Review of a nanobody designed against RuvC

The starting design was a 116-residue nanobody modelled against the crossover junction endodeoxyribonuclease RuvC from a candidate-phylum bacterium. It sat across a helical face of the target, using all three CDRs and part of its framework.

Target sequence: MIILGIDPGYDRCGFALLSKNISTSEFEVLDFGVITTNKNDIFQDRLCDLGNDISDIINKYSPTILAIEKMFWGANVNNAIRVAEARGVIEFLCRKSGCEIVEYAPTEIKSKLVGHGRAEKFQVQNVLQMRLGLQNIPQPDDAADALAIALLASEEMQN

Starting nanobody: QVQLQESGGGLVQAGGSLRLSCAASGNTSSISVMGWYRQAPGKEREFVAGILGGRTFYADSVKGRFTISRDNAKNTVYLQMNSLKPEDTAVYYCAAILRESGEMYWGQGTQVTVSS

Predicted structure:
């Protein structure tokens, strides 16, 4: 079982590839990082670049699950619209390739991984580090967030 | 600097129980997460159980059989292992992660052997 975790965005999109052996419950972190797009390009070209990078990830790792953070309509409506468009590209490509799609609210991720929805960032990061056997806190924060989303999905989808 | 000392390992029949202890010393106030890993011969070290504050979390292979707990007064973490299986045979390592820095400390390990 290979899970693609996504912390969505069009400037910066965190991604993580987590493998879980269903028989042994062993984890392997296959990859993580941040997709960035050129701020000098028009938005539609930035969406294409994001889509191409997501397609490359799908082709390389063949994920069966997309785990993605839910949209939260908060402080910046214009940015939220652009992020929703980026999420649409990601979900389309993953679903077309055969992924099951699961969505998590930010508070849900903290609650299920740390035990309360107001968890400090370092608490999420330290739980992630311990659960996955990582020597260092994952960097950058966008990638760590994506990895936390993937970890949560791996625990909920196997049963 | 943190130092971790495990105890409580040994030989046990399948279906039996053991309780592991890990005593922390040194800069223990900086620890955010403590937990247990294990390494069977020829295998990679794998996560078993962890505790952060009052929140416990477990590997799927041990859920319902193992319980992690903490005595803050003694700076000690325990792993109660019930319904042991031969597949649980491994060296068990205590680990601690410092808040914010993420620096990770390891104990020396304690052998657990489950005979069939």
């Amino acid at each position: 079982m290979i899970i693609l975790g996504i912390d969505p965005g069009y400037d910066r999109c965190g991604f993580a590839l987590l493998s879980k052996n269903i028989s042994t419950s062993e984890f392997e972190v296959l990859d993580f990082g941040v997709i960035t797009t050129n701020k000098n390009d028009i938005f539609q070209d930035r969406l294409c670049d994001l889509g191409n990078d997501i397609s490359d990830i799908i082709n390389k790792y063949s994920p069966t699950i997309l785990a993605i953070e839910k949209m939260f309509w908060g402080a910046n409506v214009n940015n939220a619209i652009r992020v929703a468009e980026a999420r649409g590209v990601i979900e389309f490509l993953c679903r077309k390739s055969g992924c099951e799609i699961v969505e998590y609210a930010p508070t849900e991720i903290k609650s299920k991984l740390v035990g309360h929805g107001r968890a400090e960032k370092f608490q999420v990061q330290n739980v992630l580090q311990m659960r996955l056997g990582l020597q260092n806190i994952p960097q950058p924060d966008d990638a760590a967030d994506a990895l936390a989303i993937a970890l949560l999905a791996s625990e909920e989808m196997q049963n | 600097q943190v130092q971790l000392q495990e105890s409580g390992g040994g030989l046990v029949q399948a279906g039996g129980s053991l309780r592991l202890s890990c005593a922390a010393s040194g800069n223990t106030s900086s620890i955010s997460v403590m937990g247990w890993y294990r390494q069977a011969p020829g295998k990679e070290r794998e996560f078993v159980a962890g505790i952060l504050g009052g929140r416990t979390f477990y590997a799927d292979s041990v859920k319902g059989r193992f319980t992690i707990s903490r005595d803050n007064a003694k700076n000690t973490v325990y792993l109660q292992m019930n319904s042991l299986k031969p597949e649980d045979t491994a060296v068990y390592y205590c680990a601690a992660i410092l808040r914010e820095s993420g620096e990770m400390y390891w104990g020396q390990g304690t052998q657990v052997t489950v005979s069939s």

Numbering runs sequentially along each chain rather than following an antibody scheme. All structures and binding effects here were computed and would need confirming by experiment.

The nanobody's V33, Y37, F47, F57 and I97 gathered around target M130. Its S32 hydrogen-bonded to target N126, R55 to the backbone of target K112, and G102, through its own backbone, to target Q129. Off to one side, framework D60 formed a salt bridge with target K20. Each candidate was made from the baseline, the best design up to that point.

The first candidate changed E to Q at position 100 and S to R at position 101, CDR3 residues that only grazed target I137. Predicted affinity was lowered, and the starting design stayed. The nanobody adopted a different pose, with Q100 making no lasting contact and R101 brushing target R131. The loop's more positive charge may have favored the shift, but neither mutation was tested alone.

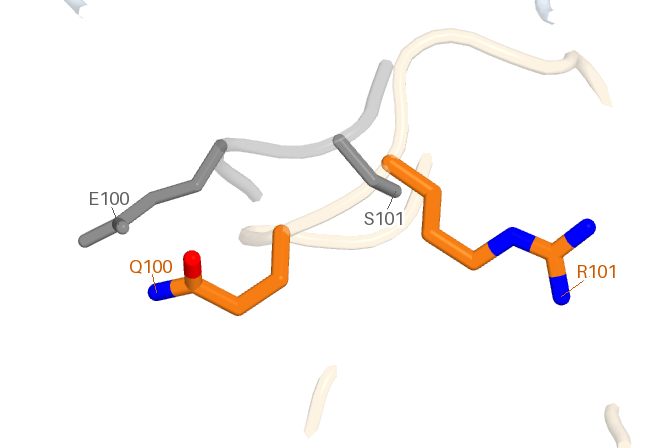
S101R and E100Q with the old binder laid onto the new pose, old side chains gray and new ones orange; target residues, blue in the close-ups, are too distant to be drawn here. The close-ups each come from a single predicted structure, whose polar contacts are dashed; the description keeps to bonds found in a majority of the models.

Next came G to E at position 35 in CDR1 and F to L at position 57 in CDR2. G35 had lightly touched target M130, while F57 lay against target V127, M130 and R131. Following these mutations, the nanobody was predicted to bind far more weakly, and both were dropped. No reliable pose emerged. A charge crowded beside the methionine and the loss of a broad aromatic face were both plausible causes.

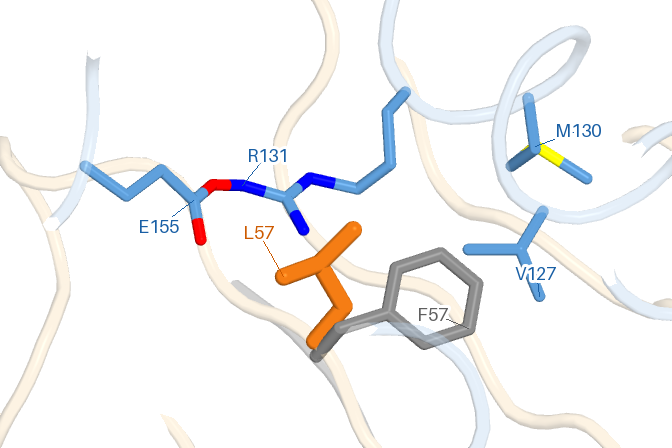
F57L laid onto the earlier design's pose, with target V127, M130, R131 and E155.

Another candidate paired R to K at position 99 with M to K at position 104, both in CDR3. R99 had rested on target F122, and M104 had skimmed target M130, L134 and Q135. The prediction was enhanced binding, and this became the baseline. K99 kept the F122 contact, and K104 hydrogen-bonded to the backbone of target L134. The nanobody's S32 also packed against target N126, and its E100 against F122. Lysine's amine suits an exposed backbone carbonyl in a way methionine cannot, though the gain belonged to the pair.

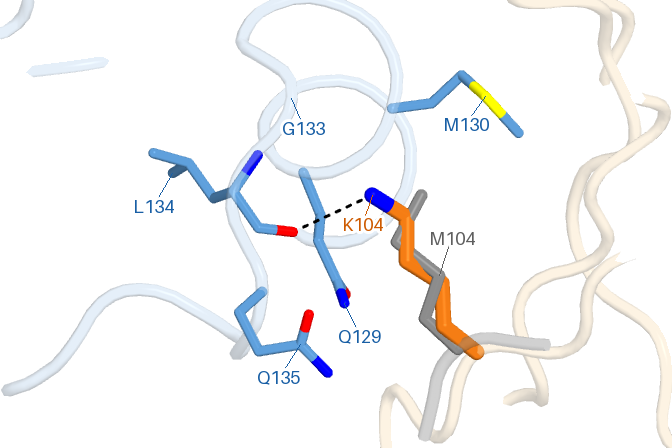
M104K with target Q129, M130, G133, L134 and Q135.

S to G at position 32 in CDR1 was then combined with K to R at position 99. The serine had bonded to and packed against target N126, and the lysine had lain on target F122. For this variant, the computed strength of binding persisted at about the same level, so the baseline stood. R99 still met F122, while G32 hardly reached N126. Packing was also lost from L52 to target V127, I97 to N126, and E100 to F122. Either these contacts mattered little or opposing effects cancelled.

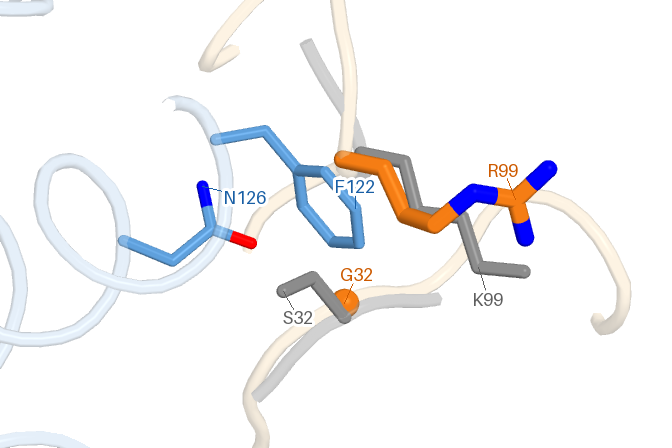
K99R and S32G with target F122 and N126.

F to H at position 57 altered the ring covering target V127, M130 and R131. This candidate was predicted to bind more loosely and was set aside. H57 kept M130 and R131, packed against target L113 and hydrogen-bonded to its backbone, but both it and the nanobody's L52 lost V127. The new bond apparently could not replace phenylalanine's larger, nonpolar cover.

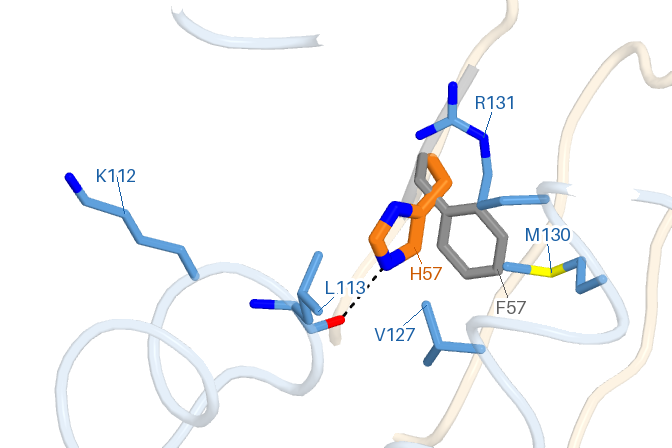
F57H with target K112, L113, V127, M130 and R131.

The next mutations were S to W at position 32, the partner of target N126, and A to F at position 95, a CDR3 residue just touching target M130. Predicted binding was sharply down, and neither was kept. The model found no dependable pose. Both put large rings where small residues had faced the helix, so crowding was a likely cause.

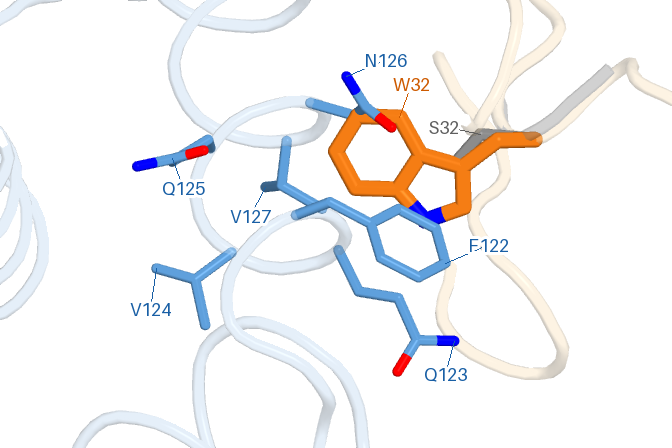
S32W laid onto the earlier design's pose, with target F122, Q123, V124, Q125, N126 and V127.

The same sites, beside target N126 and M130, then received S to M at position 32 and A to L at position 95. Relative to the baseline, expected affinity was greatly lowered, and the pair was discarded. Again the pose was uncertain. Even these more flexible side chains seemed too large for at least one of the sites.

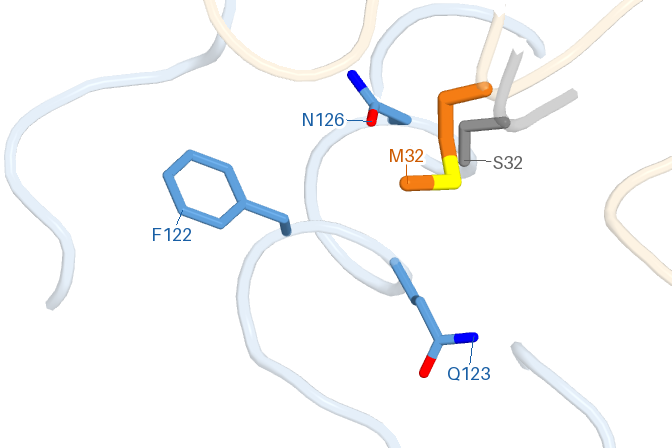
S32M with target F122, Q123 and N126.

V to I at position 33 was tried with G to K at position 35. In CDR1, V33 had packed against target N126 and M130, and G35 had only brushed M130. After these mutations, modelled binding was much weaker, with no trustworthy pose, and the baseline remained. Candidates with either charge at position 35 had now fared badly, suggesting little room for a long, charged side chain, although each carried a second mutation.

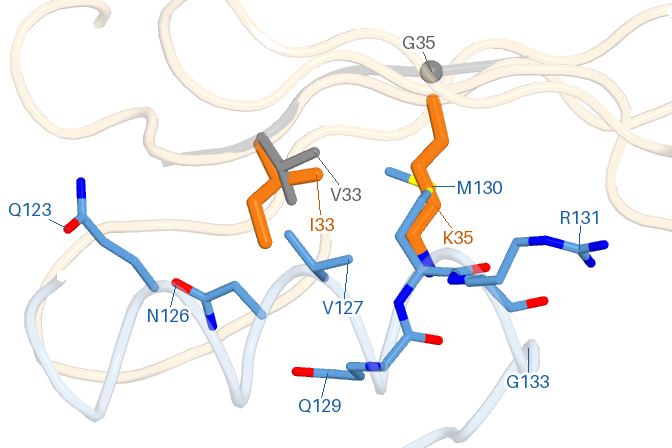
G35K and V33I with target Q123, N126, V127, Q129, M130, R131 and G133, the variant laid onto the earlier design's pose.

The following candidate made R to D at position 55 in CDR2 and I to V at position 97 in CDR3. R55 had bonded to the backbone of target K112 and lain along V114 and G115, while I97 spanned target N126, Q129 and M130. The prediction was reduced binding, so it was not adopted. D55 kept the packing without the hydrogen bond, and V97 reached only N126. Aspartate cannot ordinarily donate to a backbone carbonyl and valine is shorter than isoleucine, so either could have contributed.

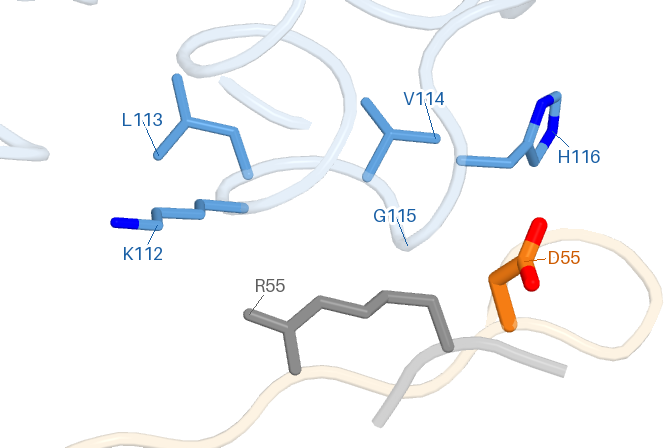
R55D with target K112, L113, V114, G115 and H116.

V to W at position 33 was tested alone, at the contact with target N126 and M130. The variant's predicted strength of binding shrank greatly, and valine stayed. No convincing pose was found, probably because the indole could not fit between the nanobody and the helix.

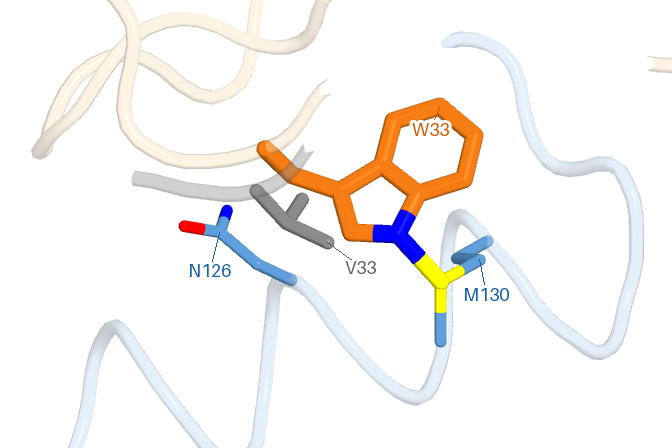
V33W with target N126 and M130.

V to P at position 33 came with L to V at position 52 in CDR2. The old residues had contacted target N126 and M130, and target Q123 and V127, respectively. This nanobody was expected to bind far more loosely and was passed over. P33 kept both partners, but V52 lost Q123. The nanobody's S32 and I97 stopped packing against N126, and its D60 lost the salt bridge to target K20. Such scattered losses suggested altered seating, from proline's constrained backbone, the shorter residue at 52, or both.

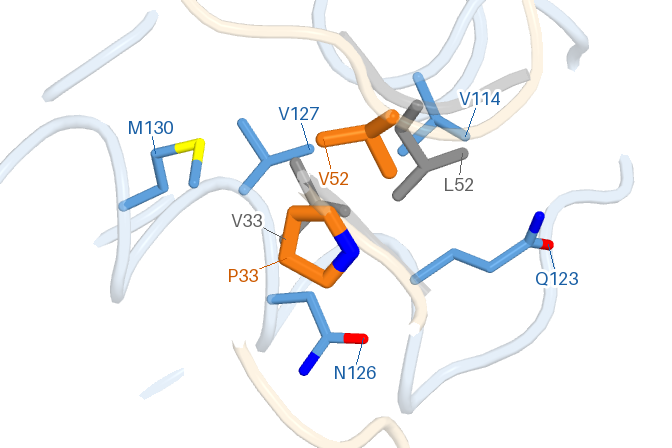
L52V and V33P with target V114, Q123, N126, V127 and M130.

Another pairing was V to N at position 33, against target N126 and M130, and R to Y at position 55, along target K112, V114 and G115. Computed binding was down, leaving the baseline in place. N33 kept its packing and bonded to the N126 backbone, and Y55 bonded to the backbones of target K112 and L113 while packing along L113 to G115. The nanobody's D60 lost a hydrogen bond to target S25. The contacts did not clearly explain the decline, though burying a polar amide beside M130 may have been costly.

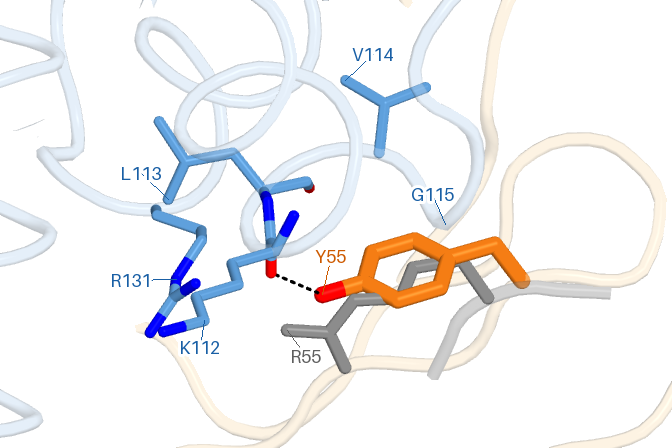
R55Y with target K112, L113, V114, G115 and R131.

V to T at position 33 swapped a methyl for a hydroxyl in the side chain facing target N126 and M130. Predicted affinity was lowered, and the mutation was dropped. T33 only grazed those residues, the nanobody's S32 shifted its packing from N126 to target F122, and L52 lost target V127. Because threonine and valine are similar in shape, the result suggested that this site needed a nonpolar surface as well as the right size.

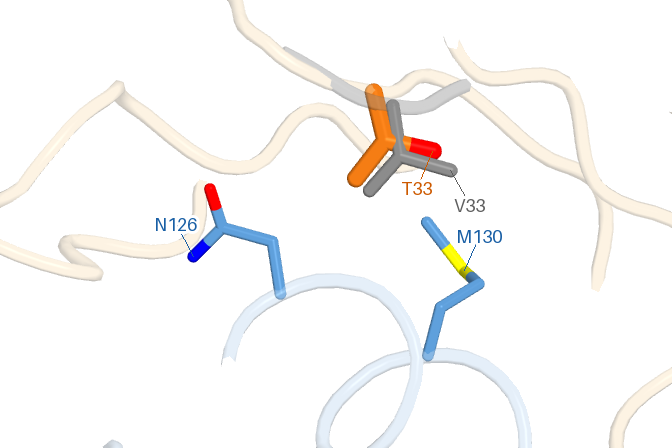
V33T with target N126 and M130.

S to G at position 32 was then made alone, removing the side chain that bonded to and packed against target N126. Following this mutation, the nanobody was predicted to bind more strongly, and it became the baseline, with K99 and K104 retained. G32 only skimmed target F122 and N126, but the backbone of the nanobody's L98 now hydrogen-bonded to N126. Packing from I97 to N126 and from E100 to F122 was lost. Removing the serine may have let CDR3 take over the bond. Since G32 had brought no gain alongside R99, lysine appeared the better residue at 99 in this setting.

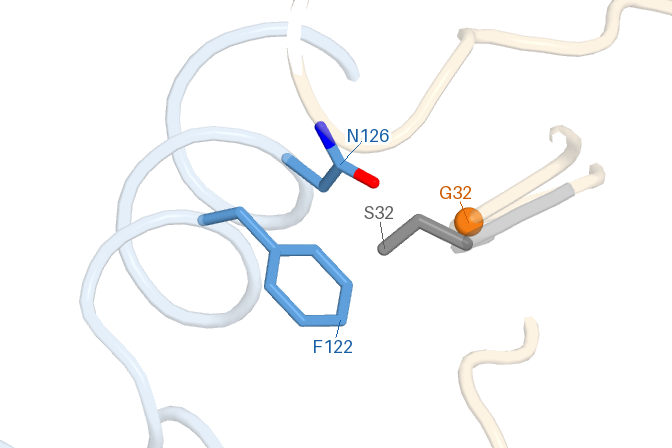
S32G with target F122 and N126.

L to Y at position 52 was combined with K to E at position 99. In this baseline, L52 rested on target Q123 and K99 on target F122. The prediction was greatly reduced binding, and neither was carried forward. Y52 bonded to Q123 and packed against it and target V114 and V127, while E99 and E100 both met F122. However, R55 lost its bond to the backbone of target L113, and L98 its bond to N126. The larger ring may have displaced the loops, or the reversed charge may have been unfavorable.

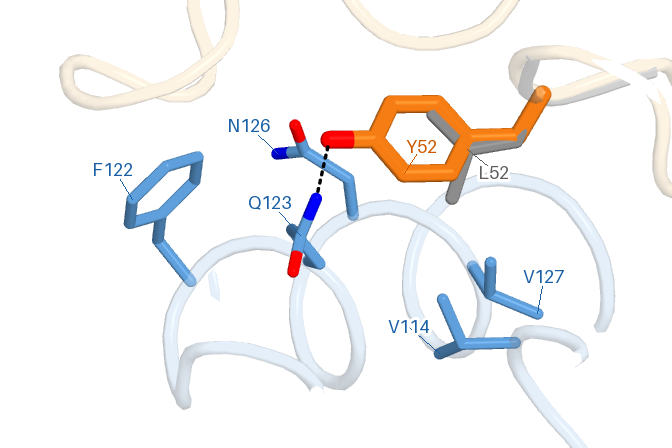
L52Y with target V114, F122, Q123, N126 and V127.

G to I at position 102 added a side chain where the CDR3 backbone bonded to target Q129. For this variant, modelled binding strength fell steeply, so glycine stayed. I102 kept the bond and added packing against target I137, which left the loss unexplained by contacts. The loop may have needed a backbone shape that glycine adopts easily and branched isoleucine does not.

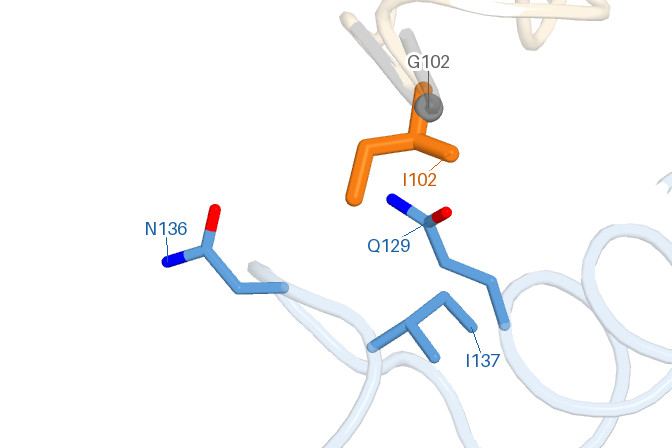
G102I with target Q129, N136 and I137.

V to A at position 33 was paired with R to G at position 55. V33 had packed against target N126 and M130, with a backbone hydrogen bond to N126. R55 had bonded to the backbones of target K112 and L113 and lain on V114. This candidate was predicted to bind more loosely and was not kept. A33 retained the valine's partners, but G55 lost the bonds and hardly touched V114. The nanobody's I97 regained N126, while Y37 lost target G133. Losing the arginine's bonds was the most visible cost, though the smaller alanine may have contributed.

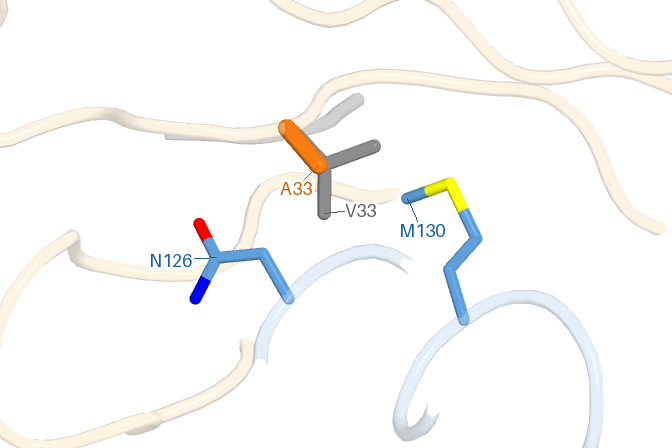
V33A with target N126 and M130.

The best design overall carried S to G at position 32, R to K at position 99 and M to K at position 104. It was predicted to bind far better than the start, with moderate confidence in the modelled interface.

Final nanobody: QVQLQESGGGLVQAGGSLRLSCAASGNTSSIGVMGWYRQAPGKEREFVAGILGGRTFYADSVKGRFTISRDNAKNTVYLQMNSLKPEDTAVYYCAAILKESGEKYWGQGTQVTVSS

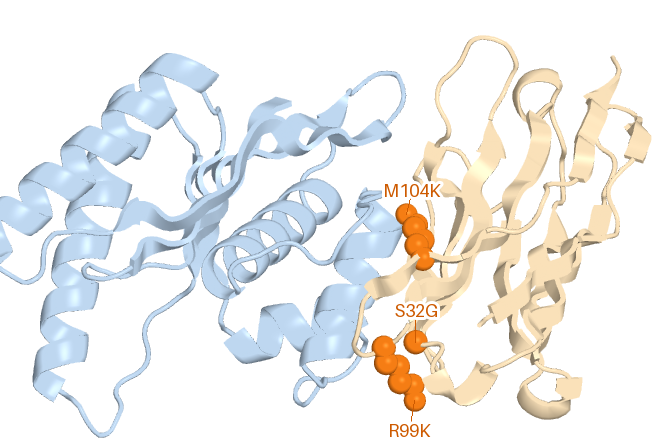
The final complex, with the target pale blue, the nanobody pale orange and the side chains that differ from the start as orange spheres.

For this target, the predictions favored a close, nonpolar fit around its M130, supplied by the nanobody's V33, Y37, F47, F57 and I97. Single mutations supported valine at 33 over a bulky or polar residue, and phenylalanine at 57 over histidine. They also favored glycine at 32 and 102, in a design whose L98 and G102 backbones bonded to target N126 and Q129.

Around that core, the favored design placed L52 on target Q123 and K99 on target F122. It offered long hydrogen-bond donors to the target's backbone, R55 at K112 and L113 and K104 at L134, though these preferences came from paired mutations. Framework D60, never varied, kept its salt bridge to target K20. The predictions argued against bulk at 32, 33 and 102 and, less directly, against enlarging 35 or 95, resizing 52 or placing an acid at 55 or 99. Added contacts did not reliably improve predicted binding, particularly when they came at the expense of the nonpolar core or the backbone hydrogen bonds.